# Binder design against 40S ribosomal protein S10B: what each side chain does at the interface

The target is 40S ribosomal protein S10B from Cryptophyceae.

Target sequence: MIITKQHKKIILTQIFKDGVLVIKKEKNVFDTNEKKIKNIAIIKLMKSLVSKGLITERFCWKFYYFILNDKGIKFLRKYLYIPENVVPLTLPFGN

Starting binder: DFKKILEKLLKILKKAGIDEEDIEDLKRFFEELENDDDISEKVIFRALIRFLKYLKDDFKESGDSDSKEVVEEIEKIIKELEKLERNN

Predicted starting complex, target first:
């Protein structure tokens, strides 16, 4: 269940852009616009971010909801080389 | 607004035959997200959109003729949420 560097970047970019990642627990693959990535690898990646305090995990009815917090925004901006003028919708100016 | 969209969704889930206990859990869950001051309304709309896209795909896979009506109603709610996300 090892996620590739390319797939990791795709998933992290998606949660940064959306502020949230929704993934079905029992589904085998997670479809992106670019690639199909195994759910178990994504869930493992997300849980590592939860343990670092970068996202919050919620679960209801077959689905995980991983929600990016302010610490996670700062981390991902640095990790993905995203400039400060690119703002996810979770920040105050994101009306 | 959020509550009206949530009620439309819950009615669709009832038509789809989803258990009333699960529907009530989903209602409570999304209401708790909406009441959380740390979560912006746009993030909640995006969570609903992603959730609904999963549901749409699940009902399409069943291939059931009754599922076609549910898929169409889910698509309408997704479009409504996408408009609200853009304007919010």
């Amino acid at each position: 269940m090892i996620i590739t560097k390319q797939h990791k970047k795709i998933i992290l970019t998606q949660i940064f852009k959306d502020g949230v990642l929704v993934i079905k627990k029992e589904k085998n693959v997670f479809d992106t616009n670019e690639k199909k990535i195994k759910n178990i690898a994504i869930i493992k990646l997300m849980k590592s971010l939860v343990s670092k305090g970068l996202i919050t995990e919620r679960f209801c009815w077959k689905f995980y909801y991983f929600i990016l917090n302010d610490k996670g925004i700062k981390f991902l901006r640095k990790y993905l080389y995203i400039p400060e003028n690119v703002v996810p919708l979770t920040l105050p100016f994101g009306n | 607004d959020f509550k009206k969209i949530l009620e439309k969704l819950l009615k669709i889930l009832k038509k789809a035959g989803i258990d009333e206990e699960d529907i009530e859990d989903l209602k409570r869950f999304f209401e708790e997200l909406e009441n959380d001051d740390d979560i912006s309304e746009k993030v909640i709309f995006r969570a609903l959109i992603r959730f609904l896209k999963y549901l749409k795909d699940d009902f399409k896979e069943s291939g059931d003729s009754d599922s076609k009506e549910v898929v169409e109603e889910i698509e309408k709610i997704i479009k409504e949420l996408e408009k609200l996300e853009r304007n919010n």

Every structure and every binding outcome below was computed, and none has been measured in a lab.

## Helix 3 beside the target's D18 and V22

The first candidate carries one replacement, R50->Q, in the binder's helix 3. In the starting design, R50 forms a salt bridge with the target's D18 and lies against its V22. The swap is predicted to stabilize the complex, so Q50 is carried forward. In the model, Q50 keeps a hydrogen bond to D18, still touches V22, and adds side-chain hydrogen bonds to the backbone of V20 and V22. A neutral, polar amide probably suits this stretch of exposed strand backbone better than a full positive charge does.

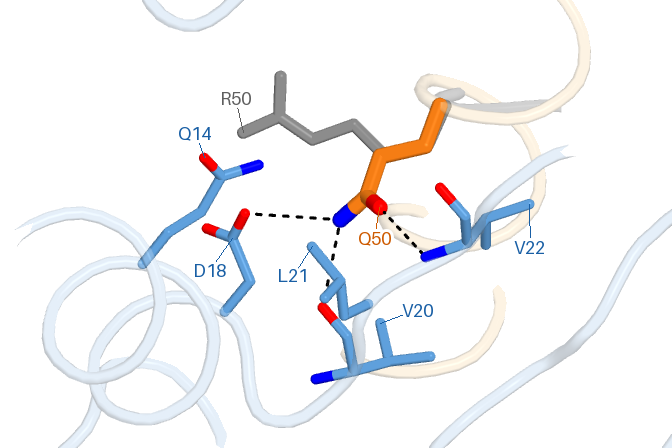
Close-up of R50->Q, with the old side chain in gray, the new one in orange and the target's Q14, D18, V20, L21 and V22 in blue. Only one of the repeated predictions is pictured each time, with dashes for its possible hydrogen bonds; the text counts only contacts that most of the models share.

## Helix 2 over the target's R58, C60 and Y65

Next comes F29->Y in helix 2, again on its own. F29 sits against the target's R58, C60 and Y65. This candidate is predicted to destabilize the complex relative to the running best, which stays as it was. Y29 keeps R58 and Y65 but loses C60. Nearby, the binder's E32 picks up a salt bridge with R58 while D36 loses its own. The likely problem is a polar hydroxyl added to a mostly greasy contact.

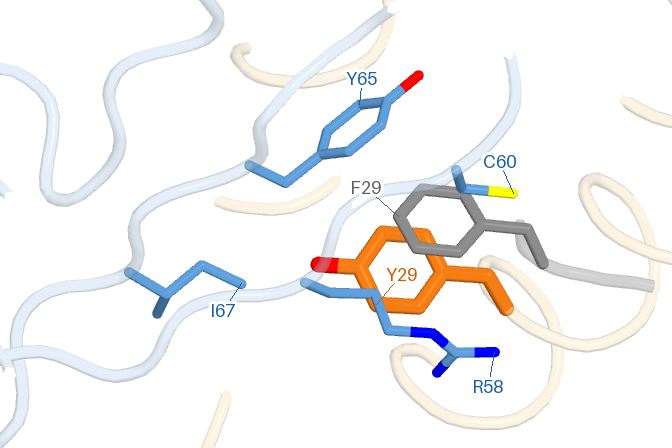
Close-up of F29->Y beside the target's R58, C60, Y65 and I67.

The following candidate combines L26->F/L33->Q/D36->Q/E85->R. In the running best, L26 touches the target's C60 and W61, L33 leans on R58, and D36 forms a salt bridge with R58. E85, out on helix 4, has no lasting contact. The set is predicted to destabilize the complex by a large margin, and it is dropped. F26 makes only faint contact with C60 and Y65, Q33 only grazes R58, and neither Q36 nor R85 holds on to anything. Losing both greasy contact and a charge pair would fit the result, but the four replacements can't be separated.

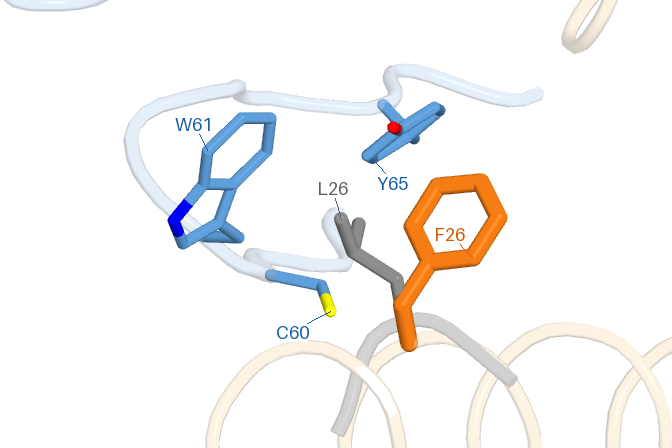
Close-up of L26->F beside the target's C60, W61 and Y65.

## Both helices across the target's strands

This candidate is D22->E/K42->M/V43->F/Y54->K. D22 hydrogen-bonds to the target's W61 and rests against it, K42 has no settled contact, and V43 touches G19 and V20. Y54 spans V22, I23, K24, F30 and F63 on the target, with a hydrogen bond to the backbone of V22. Compared with the running best, the set is predicted to destabilize the complex, and it is not kept. E22 preserves both W61 interactions, M42 reaches T90, and F43 touches G19, I67 and T90. K54 keeps V22, I23 and F63 but loses the hydrogen bond, K24 and F30. A lysine facing the target's own K24 is a plausible weak point, though the blame can't be assigned to it alone.

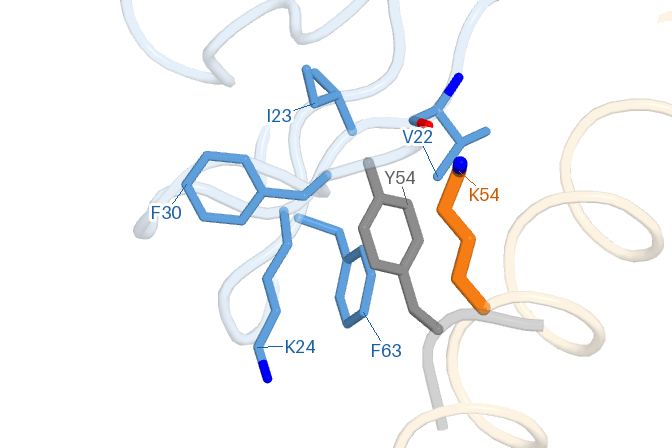
Close-up of Y54->K beside the target's V22, I23, K24, F30 and F63.

Back on helix 2, F29->W/D36->S are made together. F29 still covers the target's R58, C60 and Y65, and D36 still pairs with R58. The prediction is a strongly destabilized complex, so the running best stands. W29 actually retains all three old contacts and adds I67, while S36 touches nothing steadily. E32 gains a salt bridge with R58, and L33 lets go of that residue. The bulk of tryptophan may be hard to accommodate here, but the contact list doesn't show it, and D36->S changed at the same time.

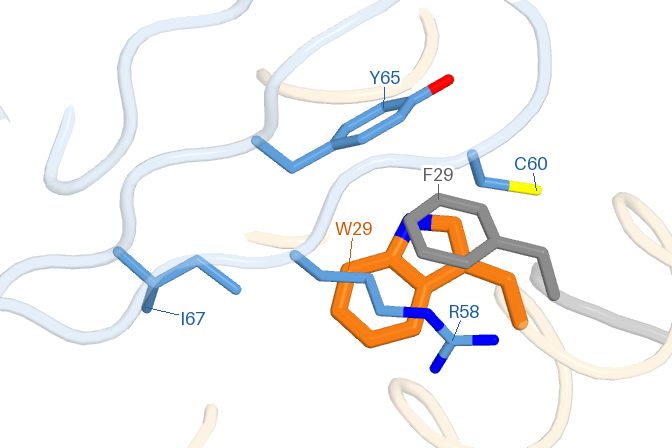
Close-up of F29->W beside the target's R58, C60, Y65 and I67.

The next candidate pairs Y54->I/L55->M on helix 3. Y54 has the broad set of contacts described above, including its hydrogen bond to the backbone of V22, and L55 lies against the target's W61. Together, the replacements are predicted to stabilize the complex, and both are carried forward. I54 touches V22, K24 and F63, without the hydrogen bond, while M55 covers both W61 and F63. Two purely greasy side chains probably suit this hydrophobic patch, but the pair was not split, so neither gets the credit alone.

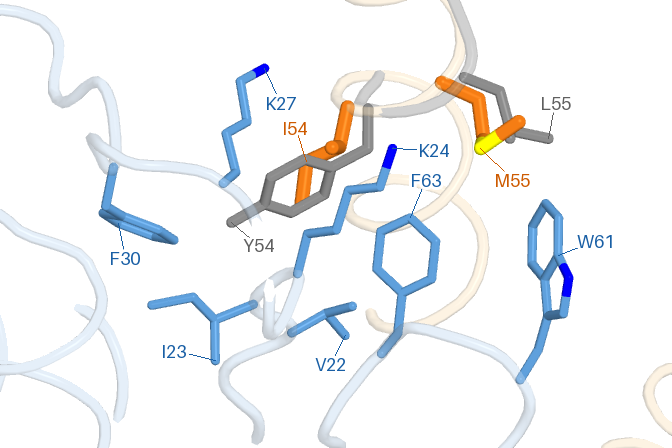
Close-up of Y54->I/L55->M beside the target's V22, I23, K24, K27, F30, W61 and F63.

## Acids and greasy side chains near W61, C60 and K24

Here the candidate is D25->E/E61->D, two swaps that keep the negative charge. D25 makes only faint contact with the target's C60, and E61 has no stable partner. The complex is predicted to be about as stable as before, and the running best is unchanged. E25 now rests on C60 and its side chain hydrogen-bonds to the backbone of W61, while D61 remains without a partner. The extra reach of glutamate plausibly explains the new contacts, though they bring no predicted gain here.

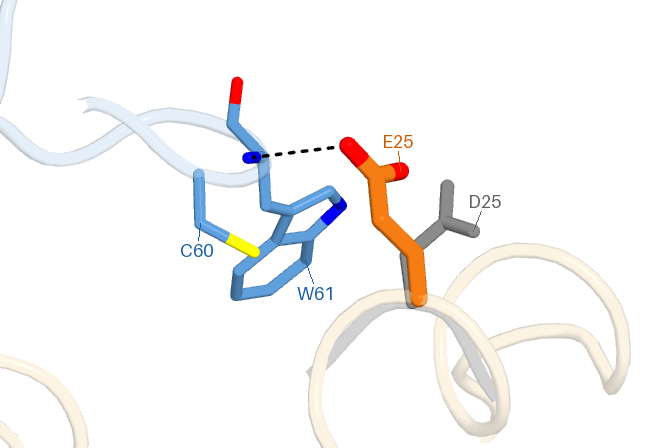
Close-up of D25->E beside the target's C60 and W61.

R46->M/D58->E follow, both on helix 3. R46 lies against the target's D18, and D58 forms salt bridges with K24 and K27. Predicted stability hardly moves, and neither replacement is kept. M46 touches V20 as well as D18, and E58 keeps its salt bridge with K24 but not the one with K27. Either acid can answer the target's lysines, which may be why so little changes.

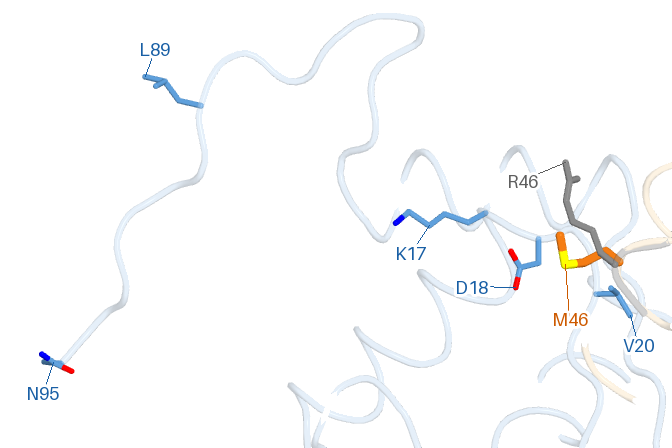
Close-up of R46->M beside the target's K17, D18, V20, L89 and N95.

A broader candidate brings D22->V/F30->I/I39->F/M55->H. D22 hydrogen-bonds to the target's W61, F30 lies on Y65, I39 on I67, and M55 on W61 and F63. This set is predicted to destabilize the complex severely, and the running best stays. V22 still touches W61 but can't hydrogen-bond to it through its side chain, and I30 loses Y65 altogether. F39 reaches T56 and I67, and H55 keeps both of its aromatic neighbors. The lost hydrogen bond and the lost aromatic contact are the likeliest causes, though the four changes remain entangled.

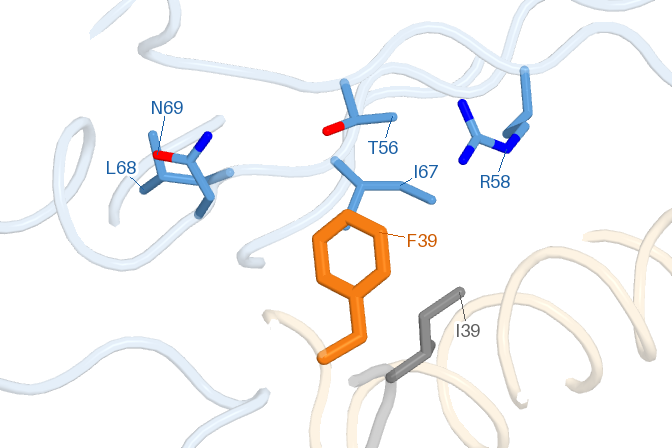
Close-up of I39->F beside the target's T56, R58, I67, L68 and N69.

## The middle of helix 3 and the loop before helix 2

A47->F/Q50->Y come as a pair. A47 is a small residue against the target's V20, and Q50 holds D18 and the backbone of V20 and V22 through hydrogen bonds. The pair is predicted to destabilize the complex, so A47 and Q50 remain. F47 spreads over V20, V22, Y65, F66 and I67, and Y50 keeps its hydrogen bond to D18 but loses both to the backbone. More contacts clearly don't mean a better prediction here. Crowding from two large rings, plus the lost backbone bonds, is a reasonable guess.

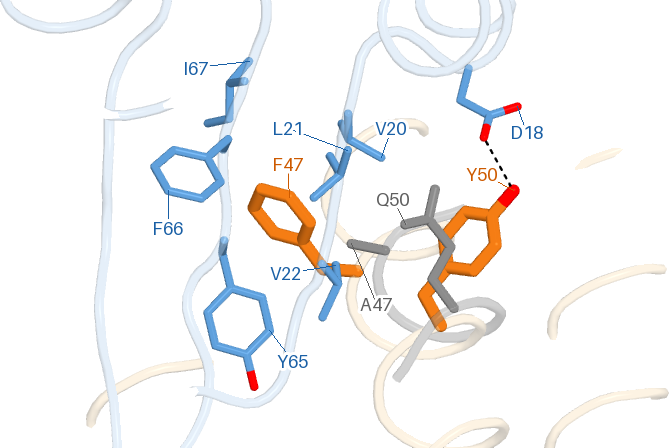
Close-up of A47->F/Q50->Y beside the target's D18, V20, L21, V22, Y65, F66 and I67.

In the loop ahead of helix 2, I18->V is tested alone. I18 touches the target's W61. The change is predicted to be close to neutral, and I18 stays. V18 keeps W61, while elsewhere L26 gains C60 and D36 loses its salt bridge with R58. Valine is slightly smaller but just as greasy, which fits the flat result.

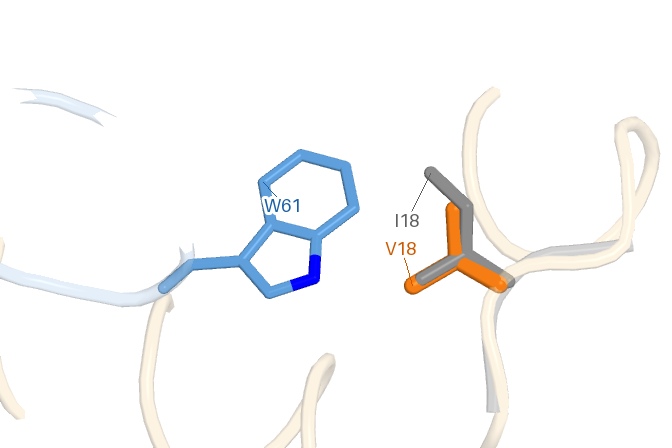
Close-up of I18->V beside the target's W61.

K42->R/A47->N go back to helix 3. K42 only brushes the target's L89, and A47 rests on V20. The pair is predicted to destabilize the complex, and the running best holds. R42 hydrogen-bonds to the backbone of L89 and touches T90, L91 and P92, while N47 touches V20 and Y65. A polar amide set among greasy neighbors may be the cost at position 47, but the pair doesn't isolate it.

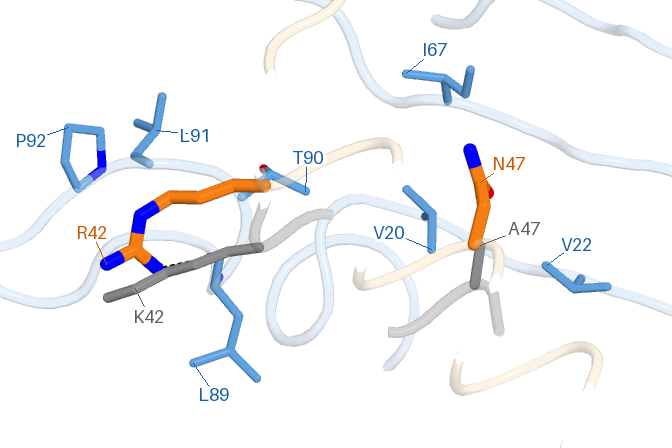
Close-up of K42->R/A47->N beside the target's V20, V22, I67, L89, T90, L91 and P92.

## Salt bridges, greasy contacts and the rim

This candidate is D36->S/R46->K/F51->L/E85->R. D36 pairs with the target's R58, R46 lies on D18, F51 sits against W61 and F63, and E85 has no settled partner. The set is predicted to destabilize the complex and is not adopted. K46 does form a salt bridge with D18 and touches V20, but L51 keeps only F63, and S36 and R85 contact nothing lasting. D22 also loses its hydrogen bond to W61. Giving up an aromatic ring beside W61 is one plausible cost among several.

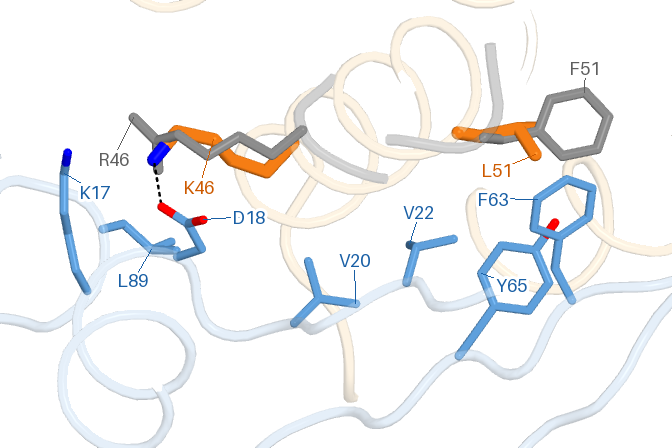
Close-up of R46->K/F51->L beside the target's K17, D18, V20, V22, F63, Y65 and L89.

Then comes E20->D/D25->E/R46->S/N88->Q. E20 and N88 have no steady target contact, D25 makes faint contact with C60, and R46 lies on D18. The combination is predicted to stabilize the complex, and all four replacements are carried forward. E25 again rests on C60 and hydrogen-bonds to the backbone of W61. S46 has only slight contact with D18 and V20, and D20 and Q88 stay clear of the target. The contacts don't say which replacement matters, and D25->E was close to neutral when paired with E61->D.

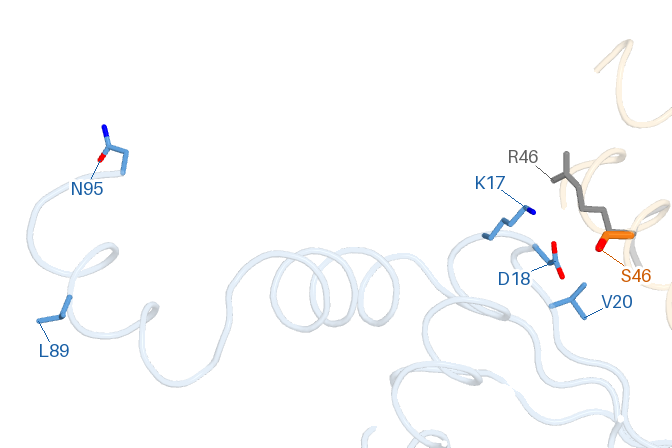
Close-up of R46->S beside the target's K17, D18, V20, L89 and N95.

## Helices 1 and 4, away from the center

K4->M is a single replacement on helix 1, where K4 has no steady contact with the target. Predicted stability is essentially unchanged, and K4 is retained. M4 doesn't reach the target either, and small new contacts from K42 to L89 and from V43 to T90 make no visible difference.

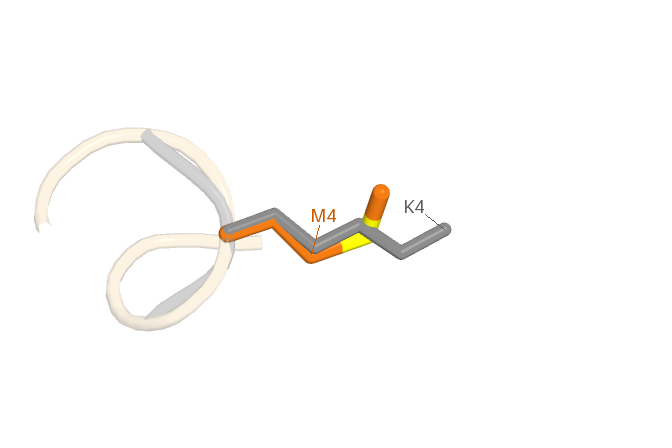
Close-up of K4->M, with the old binder laid onto the new pose and no target residue close enough to be drawn.

K3->E/E82->K reverse a charge on helix 1 and another on helix 4. Neither original residue has a lasting target contact. The pair is predicted to be about level with the running best, which stays. Neither new side chain finds a partner, consistent with positions that lie outside the interface.

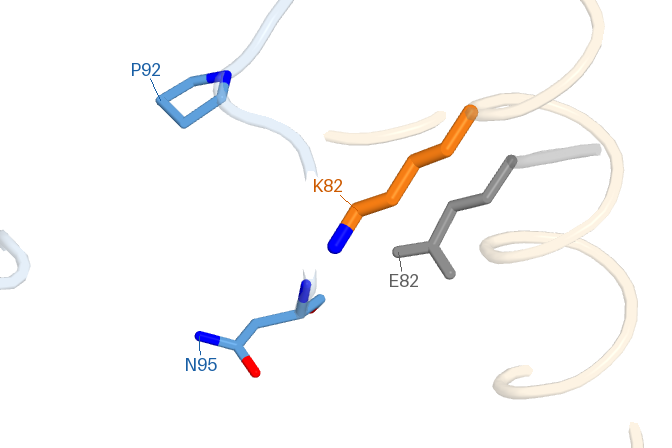
Close-up of E82->K beside the target's P92 and N95.

E85->K is tried alone on helix 4, where E85 has no settled contact. It too is predicted to make little difference, and it is not carried forward. K85 touches the target's L89, a peripheral contact that seems to add little.

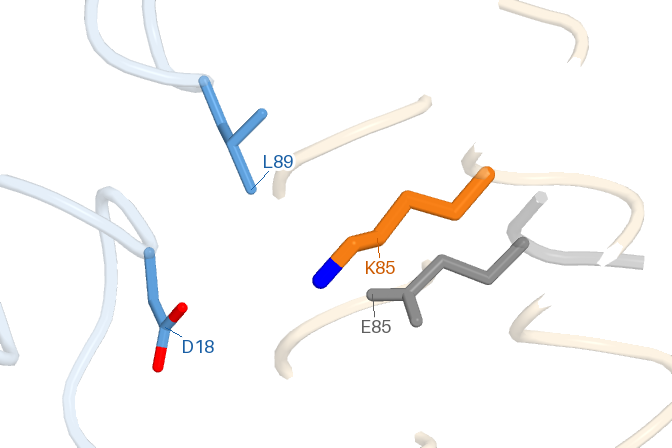
Close-up of E85->K beside the target's D18 and L89.

## Helices 2 and 3 around W61 and F63

E25->W/F51->E change both helices at once. E25 touches the target's C60 and hydrogen-bonds to the backbone of W61, and F51 sits against W61 and F63. The pair is predicted to destabilize the complex by a wide margin, so the running best is kept. W25 touches C60 and W61 without the hydrogen bond. E51 keeps F63 and hydrogen-bonds to Y65, but loses W61. A charged group in a greasy aromatic pocket is the likeliest trouble, though E25->W may contribute.

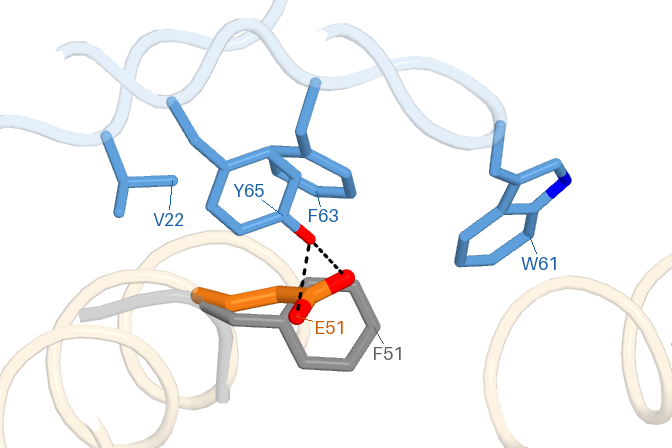
Close-up of F51->E, with the old binder laid onto the new pose, beside the target's V22, W61, F63 and Y65.

## The final design

The overall best is the candidate that brought in D20, E25, S46 and Q88, on top of Q50, I54 and M55. It is predicted to be far more stable in complex than the starting design, and its modelled interface is a confident one.

Final binder: DFKKILEKLLKILKKAGIDDEDIEELKRFFEELENDDDISEKVIFSALIQFLKIMKDDFKESGDSDSKEVVEEIEKIIKELEKLERNQ

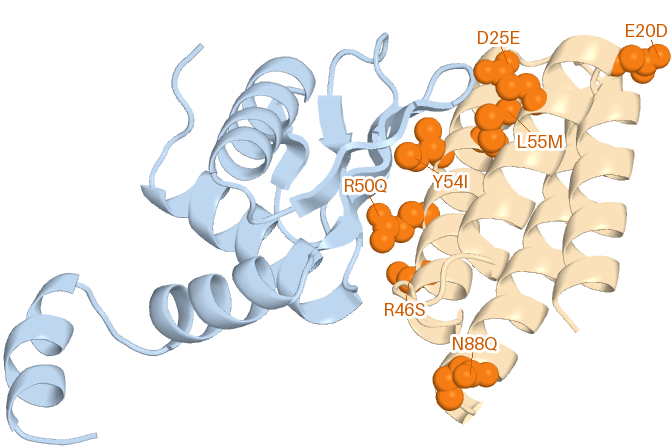
The whole final complex, with the target in pale blue, the binder in pale orange and the side chains that differ from the start as orange spheres.

## What this target wants from a binder

The predictions favor a greasy center with polar contacts around it. On helix 2, F29 is the clearest case: tyrosine alone is worse, and tryptophan fares badly alongside D36->S. L26, F30 and L33 add greasy contact with W61, Y65 and R58, but they were changed only in mixed sets.

On helix 3, position 51 favors phenylalanine against W61 and F63, since the sets with leucine or glutamate there both do worse. Isoleucine at 54 and methionine at 55 are favored as a pair. Position 47 seems to want something small and nonpolar, as both phenylalanine and asparagine appear in losing pairs.

Polar side chains pay off where they meet a specific partner. Q50 serves D18 and the strand backbone, D22 meets W61, and an acid at 58 answers K24. E25 bonds to the backbone of W61, but its own value is unproven. The D36 salt bridge with R58 is also unsettled, because it was never removed by a lone replacement at that position. The binder's D57 sits close to the target's D31, a like-charge pair that no candidate addressed.

What to avoid, on these predictions, is charge or extra polarity in the greasy center, and bulk added just to collect contacts. Position 18 accepts isoleucine or valine, and the tested changes at 3, 4, 82 and 85 on helices 1 and 4 matter little when made away from the center.